Scientist: The target is a 3-hydroxyacyl-CoA dehydrogenase from Bacillota, possibly just one domain.

Target sequence: MLRYDYPYNGKRYLANLNTGEIHDLLNEKPQCQINEIINFKMADTYTEALVTLGFHTSYLKPNGCHYCLPSEDKG

Starting antibody Fv, numbered sequentially along each chain: VH: EVQLVESGGGLVQPGGSLRLSCAASGFTVSSYEIHWVRQAPGKGLEWVGALDTDGDKQYNSNLKSRFTISRDTSKNTVYLQMNSLRAEDTAVYYCARANFPEDGYIFDYWGQGTLVTVSS VL: DIQMTQSPSSLSASVGDRVTITCRASESIRDFLSWYQQKPGKAPKLLIYNANSLQSGVPSRFSGSGSGTDFTLTISSLQPEDFATYYCKQLLYLPYTFGQGTKVEIK

Backbone model:
């Protein structure tokens, strides 16, 4: 289920600014280890997550999380 | 009605400074990304930089950190501070609002532009 | 930086013609490609986003196609108000970059 408290603010996607990994919190799994992610931005759409990642970390390749966003997992 | 109005352009000598304003109406400026794009006379468009909703900024690295973007939410206005101006900075400067329609990313509203002329 | 190369740089056409403009990115930008129309003295106007999505209020004679590196804007039947300069723009990697423009002139 979505996380409504700050800093998640009820938004669906999490862009990890340290790894380039994007998580879909509607499909969150324990393996995602969301609580361990400290440098991130929240987004309402996948496109916003990608753009936000590129805005802050142009050197990271975007990648969907294997567990919660496998359709965007590029390895 | 969403509107962006740029102002503050004019004639300036090389090495000088100008601050451009982008006054927003019909929306809260801190709720959207605001971008600056410029166009030299008779030339194409060049992205200058942007300010996101969290107040984070990014700049076109080709501009050598001579420009600074800021906002004043009480005036619903975004600023472009331009320093150490050069002849190649002569351009019409536009501000634009970004938006995320379903599965998209767009600049949906643009101002009319303000002309900056850098001439000795 | 991602280089965006438009072709042709200019073209002459008549009302009713089918016009095709191409845009090539120096590396994949997925579908993060917008097309803009600009008339003299005016700001750019968004036509197409996500490579092929028509912006609200834009006539259906405009269409976009492509993904990755090769993109096309098509005007199926050119109208008098379509004489303008057209730009593609990538929105995936900073700095966001525009093509050099394609000027569509009356024949």
């Amino acid at each position: 289920m979505l996380r409504y408290d700050y800093p998640y603010n009820g938004k669906r996607y999490l862009a990890n600014l340290n790894t380039g990994e994007i998580h879909d919190l509607l499909n969150e799994k324990p393996q995602c280890q969301i609580n361990e992610i400290i440098n991130f931005k929240m987004a309402d759409t996948y496109t916003e997550a990608l753009v936000t990642l590129g805005f802050h970390t142009s050197y990271l390749k975007p990648n969907g999380c294997h567990y919660c966003l496998p359709s965007e997992d590029k390895g | 009605e969403v509107q962006l109005v740029e102002s503050g352009g004019g004639l300036v000598q090389p090495g000088g400074s100008l601050r451009l304003s982008c006054a927003a109406s019909g929306f809260t400026v801190s709720s959207y990304e605001i971008h600056w794009v410029r166009q030299a006379p008779g030339k194409g468009l060049e992205w200058v930089g942007a300010l996101d909703t969290d107040g984070d900024k990014q700049y076109n690295s080709n501009l050598k950190s001579r420009f600074t973007i800021s906002r004043d939410t009480s005036k619903n206005t975004v600023y472009l501070q331009m320093n150490s101006l050069r002849a190649e900075d002569t351009a019409v400067y536009y501000c634009a609002r970004a938006n995320f329609p379903e599965d998209g990313y767009i600049f949906d509203y643009w101002g009319q532009g303000t002309l900056v002329t850098v001439s000795s | 930086d991602i280089q965006m190369t438009q072709s042709p740089s200019s073209l002459s056409a008549s009302v009713g013609d089918r016009v095709t403009i191409t845009c090539r990115a120096s590396e994949s930008i997925r579908d993060f490609l917008s097309w803009y129309q600009q008339k003299p003295g005016k700001a750019p106007k968004l036509l197409i986003y996500n490579a092929n999505s028509l912006q609200s209020g834009v006539p259906s004679r405009f269409s976009g196609s492509g993904s990755g590196t090769d993109f096309t804007l098509t005007i199926s039947s050119l109208q008098p108000e379509d004489f303008a300069t057209y730009y593609c723009k990538q929105l995936l990697y900073l700095p966001y970059t525009f093509g050099q423009g394609t000027k569509v002139e009356i024949k």

Colleague: Every structure and binding outcome here is a computed prediction, not a measurement.

Scientist: In which direction do heavy D52T and light F32G push predicted binding?

Colleague: Downward, so the starting design remains the current lead. In CDR-H2, threonine keeps the aspartate's contact with target F55 but loses its hydrogen bond to target H56, which heavy D56 picks up. In CDR-L1, glycine has no side chain to replace the ring lying against target T47, L50 and V51. Either loss could matter.

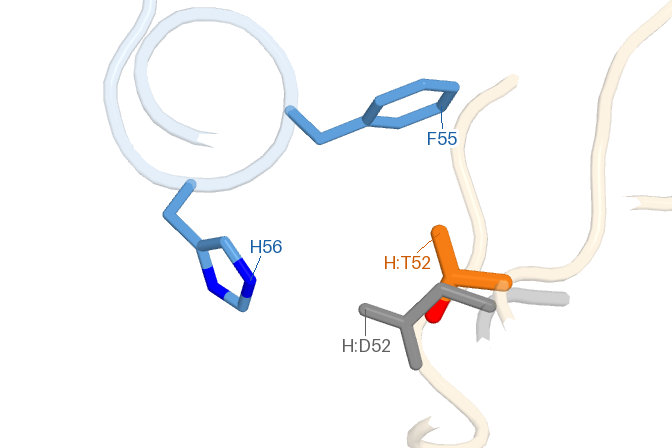
Heavy D52T beside target F55 and H56, with the old side chain gray, the new one orange and target residues blue. Only one of the repeated predictions is pictured each time, with dashes for its possible hydrogen bonds; some don't hold up in repeat predictions, and the text doesn't count them.

Scientist: Do heavy A50M and F100L, with light L94V and Y96L, hurt binding?

Colleague: Yes, badly, in the prediction. Originally heavy A50 and light L94 contact target F55, heavy F100 meets target E48 and V51, and light Y96 grazes V51 and F55. The variant cannot be placed reliably, so contacts can't identify the cause.

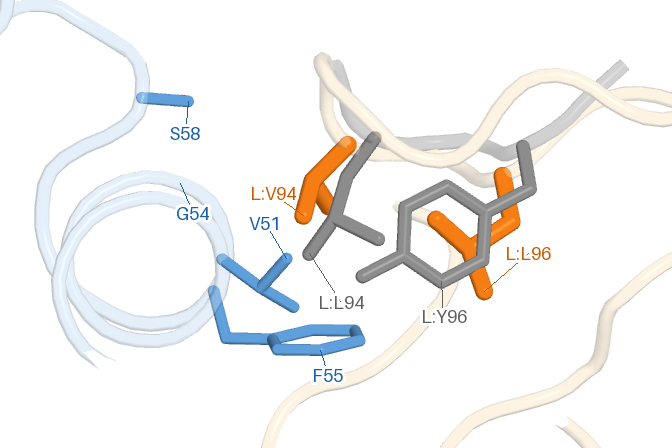
Light L94V and Y96L near target V51, G54, F55 and S58.

Scientist: Does a design with heavy D52S, D56I and Y105L plus light L94I outperform the current lead?

Colleague: No, it is predicted to underperform by a wide margin. Both isoleucines and the serine touch target F55, but heavy 56 loses its salt bridge to target K41, and heavy 52 its hydrogen bond to H56. In CDR-H3, leucine only brushes target V51, where tyrosine made firm contact. Hydrophobic contact seems a poor exchange for those interactions.

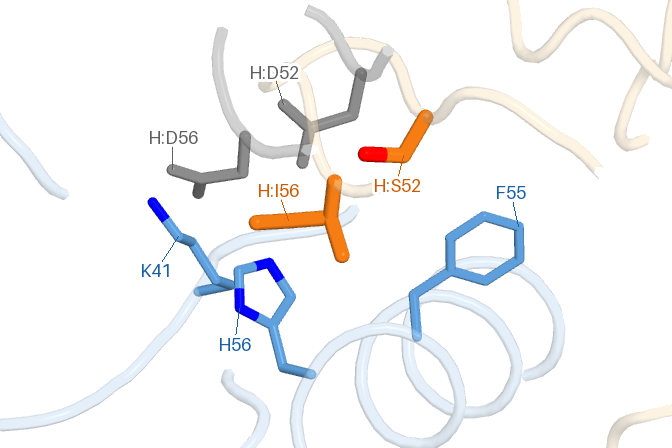
Heavy D56I and D52S beside target K41, F55 and H56.

Scientist: What's the likely effect of heavy A50V, K57E and F100H with light F32W?

Colleague: Likely a large loss in binding. Heavy K57 only skims target F55, but the other three positions sit directly against the target's helical face. Added bulk at heavy 50 or light 32 might crowd it, though no dependable bound structure emerges to check.

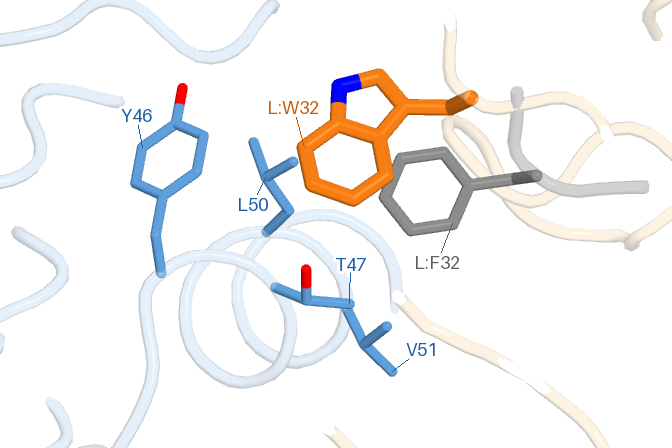
Light F32W near target Y46, T47, L50 and V51.

Scientist: Which way do heavy D52N and Y105P, with light F32V and L94T, move predicted binding?

Colleague: Down. In CDR-L3, threonine adds hydrogen bonds with target G54, F55 and S58, and the heavy-chain proline still meets target V51. But asparagine drops the bond to target H56, valine hardly reaches the patch that light F32 covered, and heavy D103 loses its backbone bond to target T47. The new bonds apparently don't compensate.

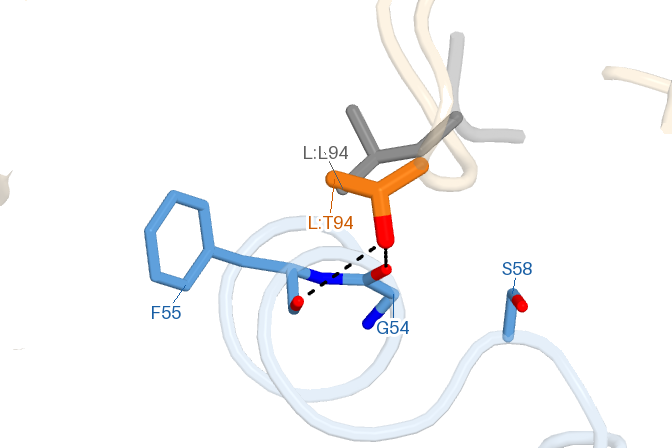
Light L94T beside target G54, F55 and S58.

Scientist: Do heavy E33Y and light L94V hurt binding?

Colleague: No, they are predicted to help, and this becomes the current lead. In CDR-H1, glutamate only grazed target V51, whereas tyrosine rests against target F55, plausibly a better partner for that aromatic ring. The shorter valine keeps leucine's F55 contact and adds a backbone-to-backbone hydrogen bond with target G54. Heavy D52 gains a salt bridge to target K41, and light Y93 reaches G54 and S58, although heavy Q58 loses a hydrogen bond. Neither substitution can take sole credit.

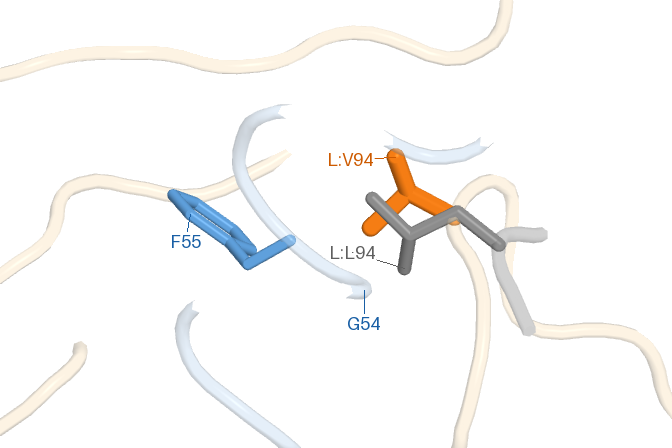
Light L94V beside target G54 and F55.

Scientist: Does adding heavy A98G with light Q55Y, L91A and Y93R outperform that design?

Colleague: Yes, it is predicted to, and all four carry forward. The contacts don't explain why. Heavy 98 and light 55 stay off the target, light 91 gives up a faint touch on target V51, and arginine meets target G54 and S58 as tyrosine did. Heavy D103 even loses its bond to target T47.

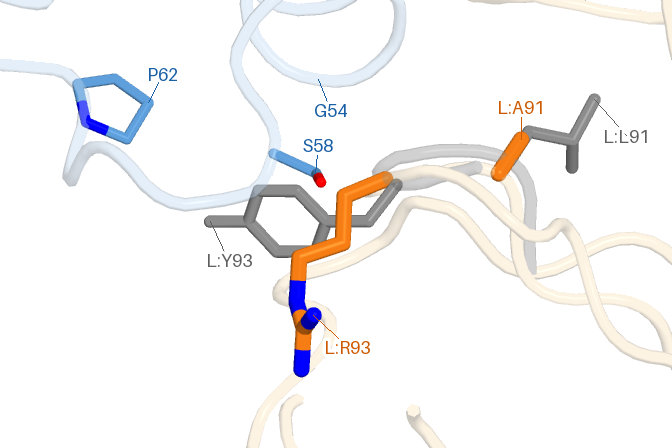
Light Y93R and L91A near target G54, S58 and P62.

Scientist: What's the likely effect of heavy F100Y and G104D?

Colleague: Likely a loss in binding. In CDR-H3, tyrosine adds target T47 to phenylalanine's contacts with E48 and V51, while aspartate, like glycine, only skims T47. Meanwhile light F32 loses T47 and V51. The more polar loop may be competing with the light chain for that surface.

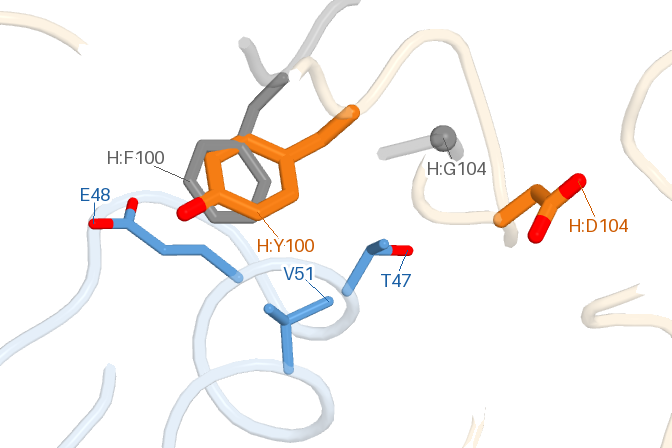
Heavy F100Y and G104D beside target T47, E48 and V51.

Scientist: In which direction do heavy P101A and I106L, with light F32L and L92F, push predicted binding?

Colleague: Upward, giving a new current lead. Light L32 keeps target L50 and V51 but releases T47. Light 92, which only grazed target G54, now sets a ring against L50 and P62, plausibly extending the hydrophobic patch. Neither heavy substitution contacts the target, yet heavy Q58 and D103 recover their hydrogen bonds. Individual contributions can't be separated.

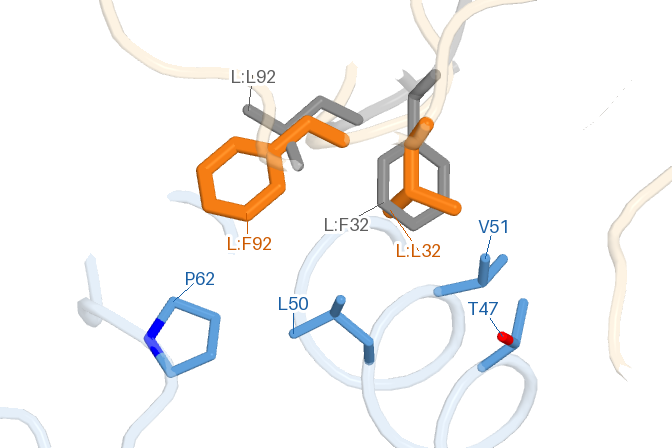
Light F32L and L92F beside target T47, L50, V51 and P62.

Scientist: Do heavy Y33T, D54S and Y105K, with light R93Q, hurt binding?

Colleague: Yes, a severe loss is predicted. They remove the rings contacting target F55 and V51, a charge paired with target K41, and the arginine against G54 and S58. Lysine seems ill suited to the hydrophobic V51, but the variant's placement is too uncertain to assign blame.

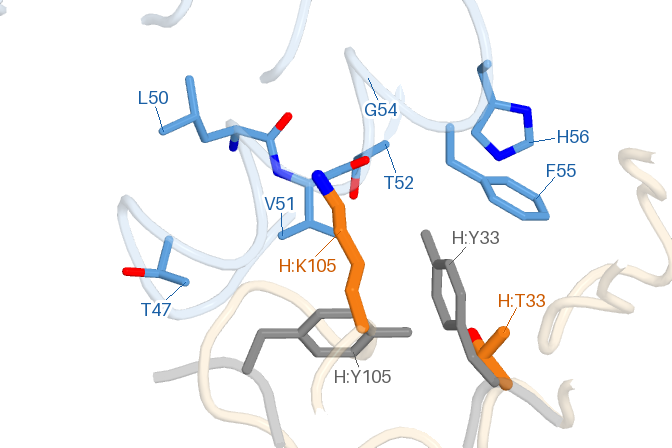
Heavy Y105K and Y33T, overlaid on the current lead's pose, near target T47, L50, V51, T52, G54, F55 and H56.

Scientist: Does a design with heavy D54G, D56E and F100P plus light Y96F outperform the current lead?

Colleague: No, it falls far short in the prediction. Heavy E56 hydrogen-bonds to target H56, and light F96 firms up a faint contact with target F55. However, all three salt bridges to target K41 disappear, and proline gives up most of phenylalanine's contact with E48 and V51. Those losses probably dominate.

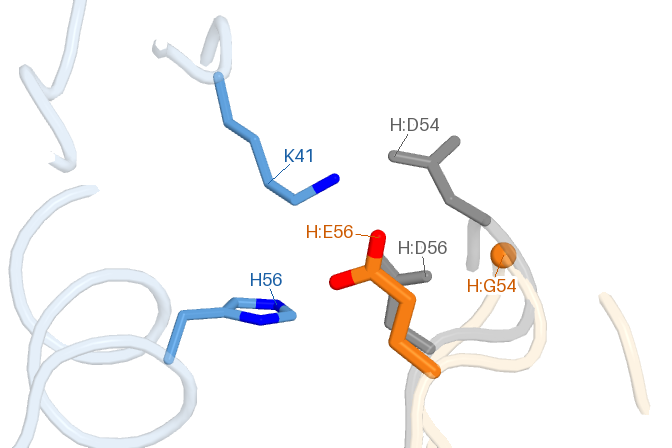
Heavy D56E and D54G near target K41 and H56.

Scientist: What's the likely effect of heavy K57A and Y105F with light A91R and R93K?

Colleague: Likely a steep drop in binding, which the substituted residues' contacts hardly explain. Heavy 57 and light 91 stay marginal, lysine keeps target G54 and S58, and phenylalanine adds target F55 to V51. Heavy Q58 and D103 lose their hydrogen bonds, so perhaps the bulky arginine shifts the fit.

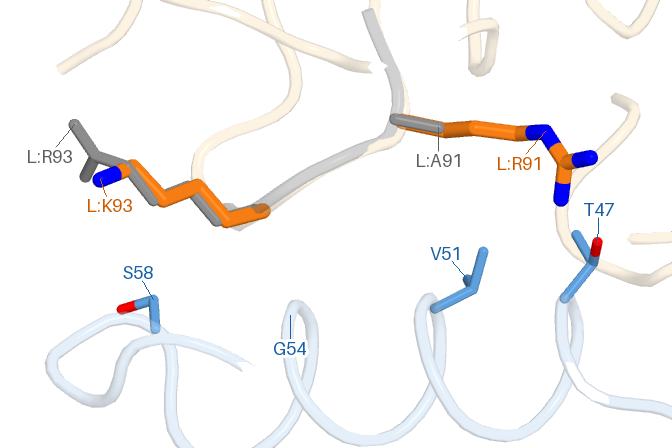
Light R93K and A91R near target T47, V51, G54 and S58.

Scientist: Which way do heavy A50L, D56I and Y105L, with light N50H, move predicted binding?

Colleague: Sharply down, with no trustworthy bound arrangement. Light N50, in CDR-L2, only grazed target T47. The heavy substitutions add bulk beside target F55, remove a charge facing K41 and take a ring off V51. D56I and Y105L also appeared together in an earlier losing design, making them suspects.

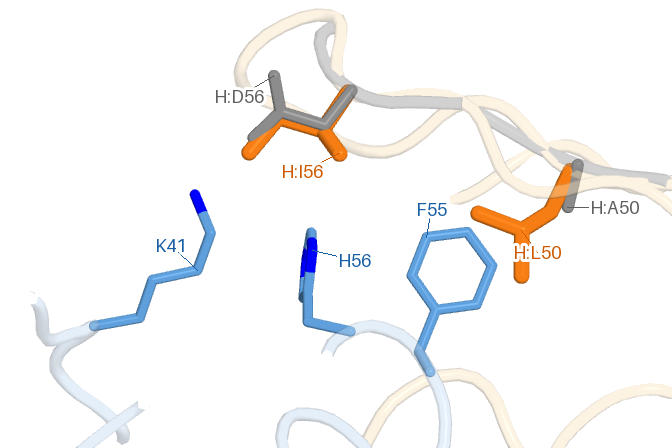
Heavy D56I and A50L, overlaid on the current lead's pose, near target K41, F55 and H56.

Scientist: Do heavy A50V and D56E hurt binding?

Colleague: Yes, they are predicted to. Valine still meets target F55, and glutamate keeps the K41 salt bridge while adding F55 contact and a hydrogen bond to H56. But heavy D52 loses its bridge to K41. The larger side chains may disturb a closely fitted acidic cluster.

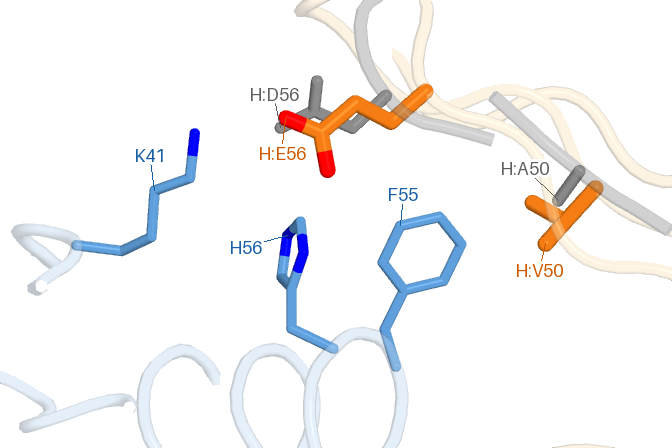
Heavy D56E and A50V beside target K41, F55 and H56.

Scientist: Does a design with heavy D52G and light L32V outperform the current lead?

Colleague: No, it is predicted to underperform. Glycine gives up the links to target K41 and H56 and most contact with F55. Heavy D54 and D56 now hydrogen-bond to H56, but D56 also loses K41. Valine seems too short to replace leucine against target L50 and V51.

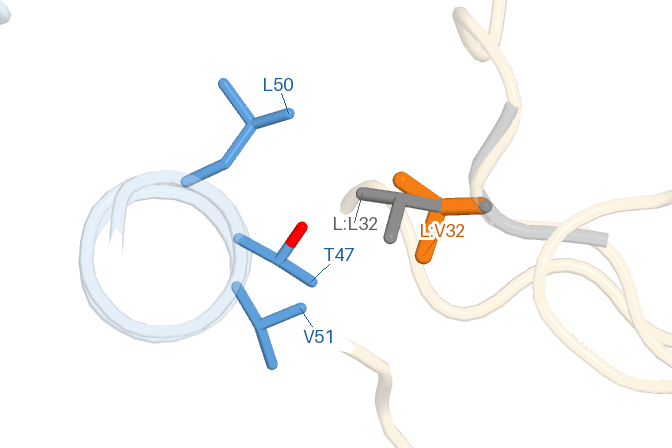
Light L32V near target T47, L50 and V51.

Scientist: Which design is best overall?

Colleague: The one carrying heavy E33Y, A98G, P101A and I106L with light F32L, Q55Y, L91A, L92F, Y93R and L94V. It is predicted to bind far better than the start, with a confidently modelled interface.

Its sequence: VH: EVQLVESGGGLVQPGGSLRLSCAASGFTVSSYYIHWVRQAPGKGLEWVGALDTDGDKQYNSNLKSRFTISRDTSKNTVYLQMNSLRAEDTAVYYCARGNFAEDGYLFDYWGQGTLVTVSS VL: DIQMTQSPSSLSASVGDRVTITCRASESIRDLLSWYQQKPGKAPKLLIYNANSLYSGVPSRFSGSGSGTDFTLTISSLQPEDFATYYCKQAFRVPYTFGQGTKVEIK

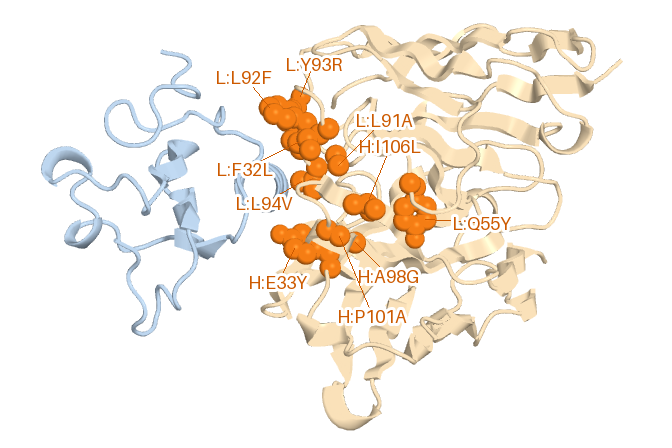
The whole final complex, target pale blue and binder pale orange, with side chains that differ from the start as orange spheres.

Scientist: What does this target want from a binder?

Colleague: Substitutions always came in groups, so preferences at single positions are inferences. The predictions favor aspartates at heavy 52, 54 and 56 around target K41 and H56. They favor surrounding target F55 with an aromatic heavy Y33, a small heavy A50, a hydrogen-bonding heavy Q58 and a compact light V94, whose backbone bonds to target G54.

Along the target's helical face, they favor rings at heavy F100 and Y105 against V51, a leucine-sized hydrophobe at light 32, and light F92 against L50 and P62, with light R93 beside G54 and S58.

Avoid altering the aspartates, enlarging heavy 50, replacing heavy F100 or Y105, or shrinking light 32 to valine or glycine. Every design that did so was predicted to bind worse, even when it gained contacts elsewhere.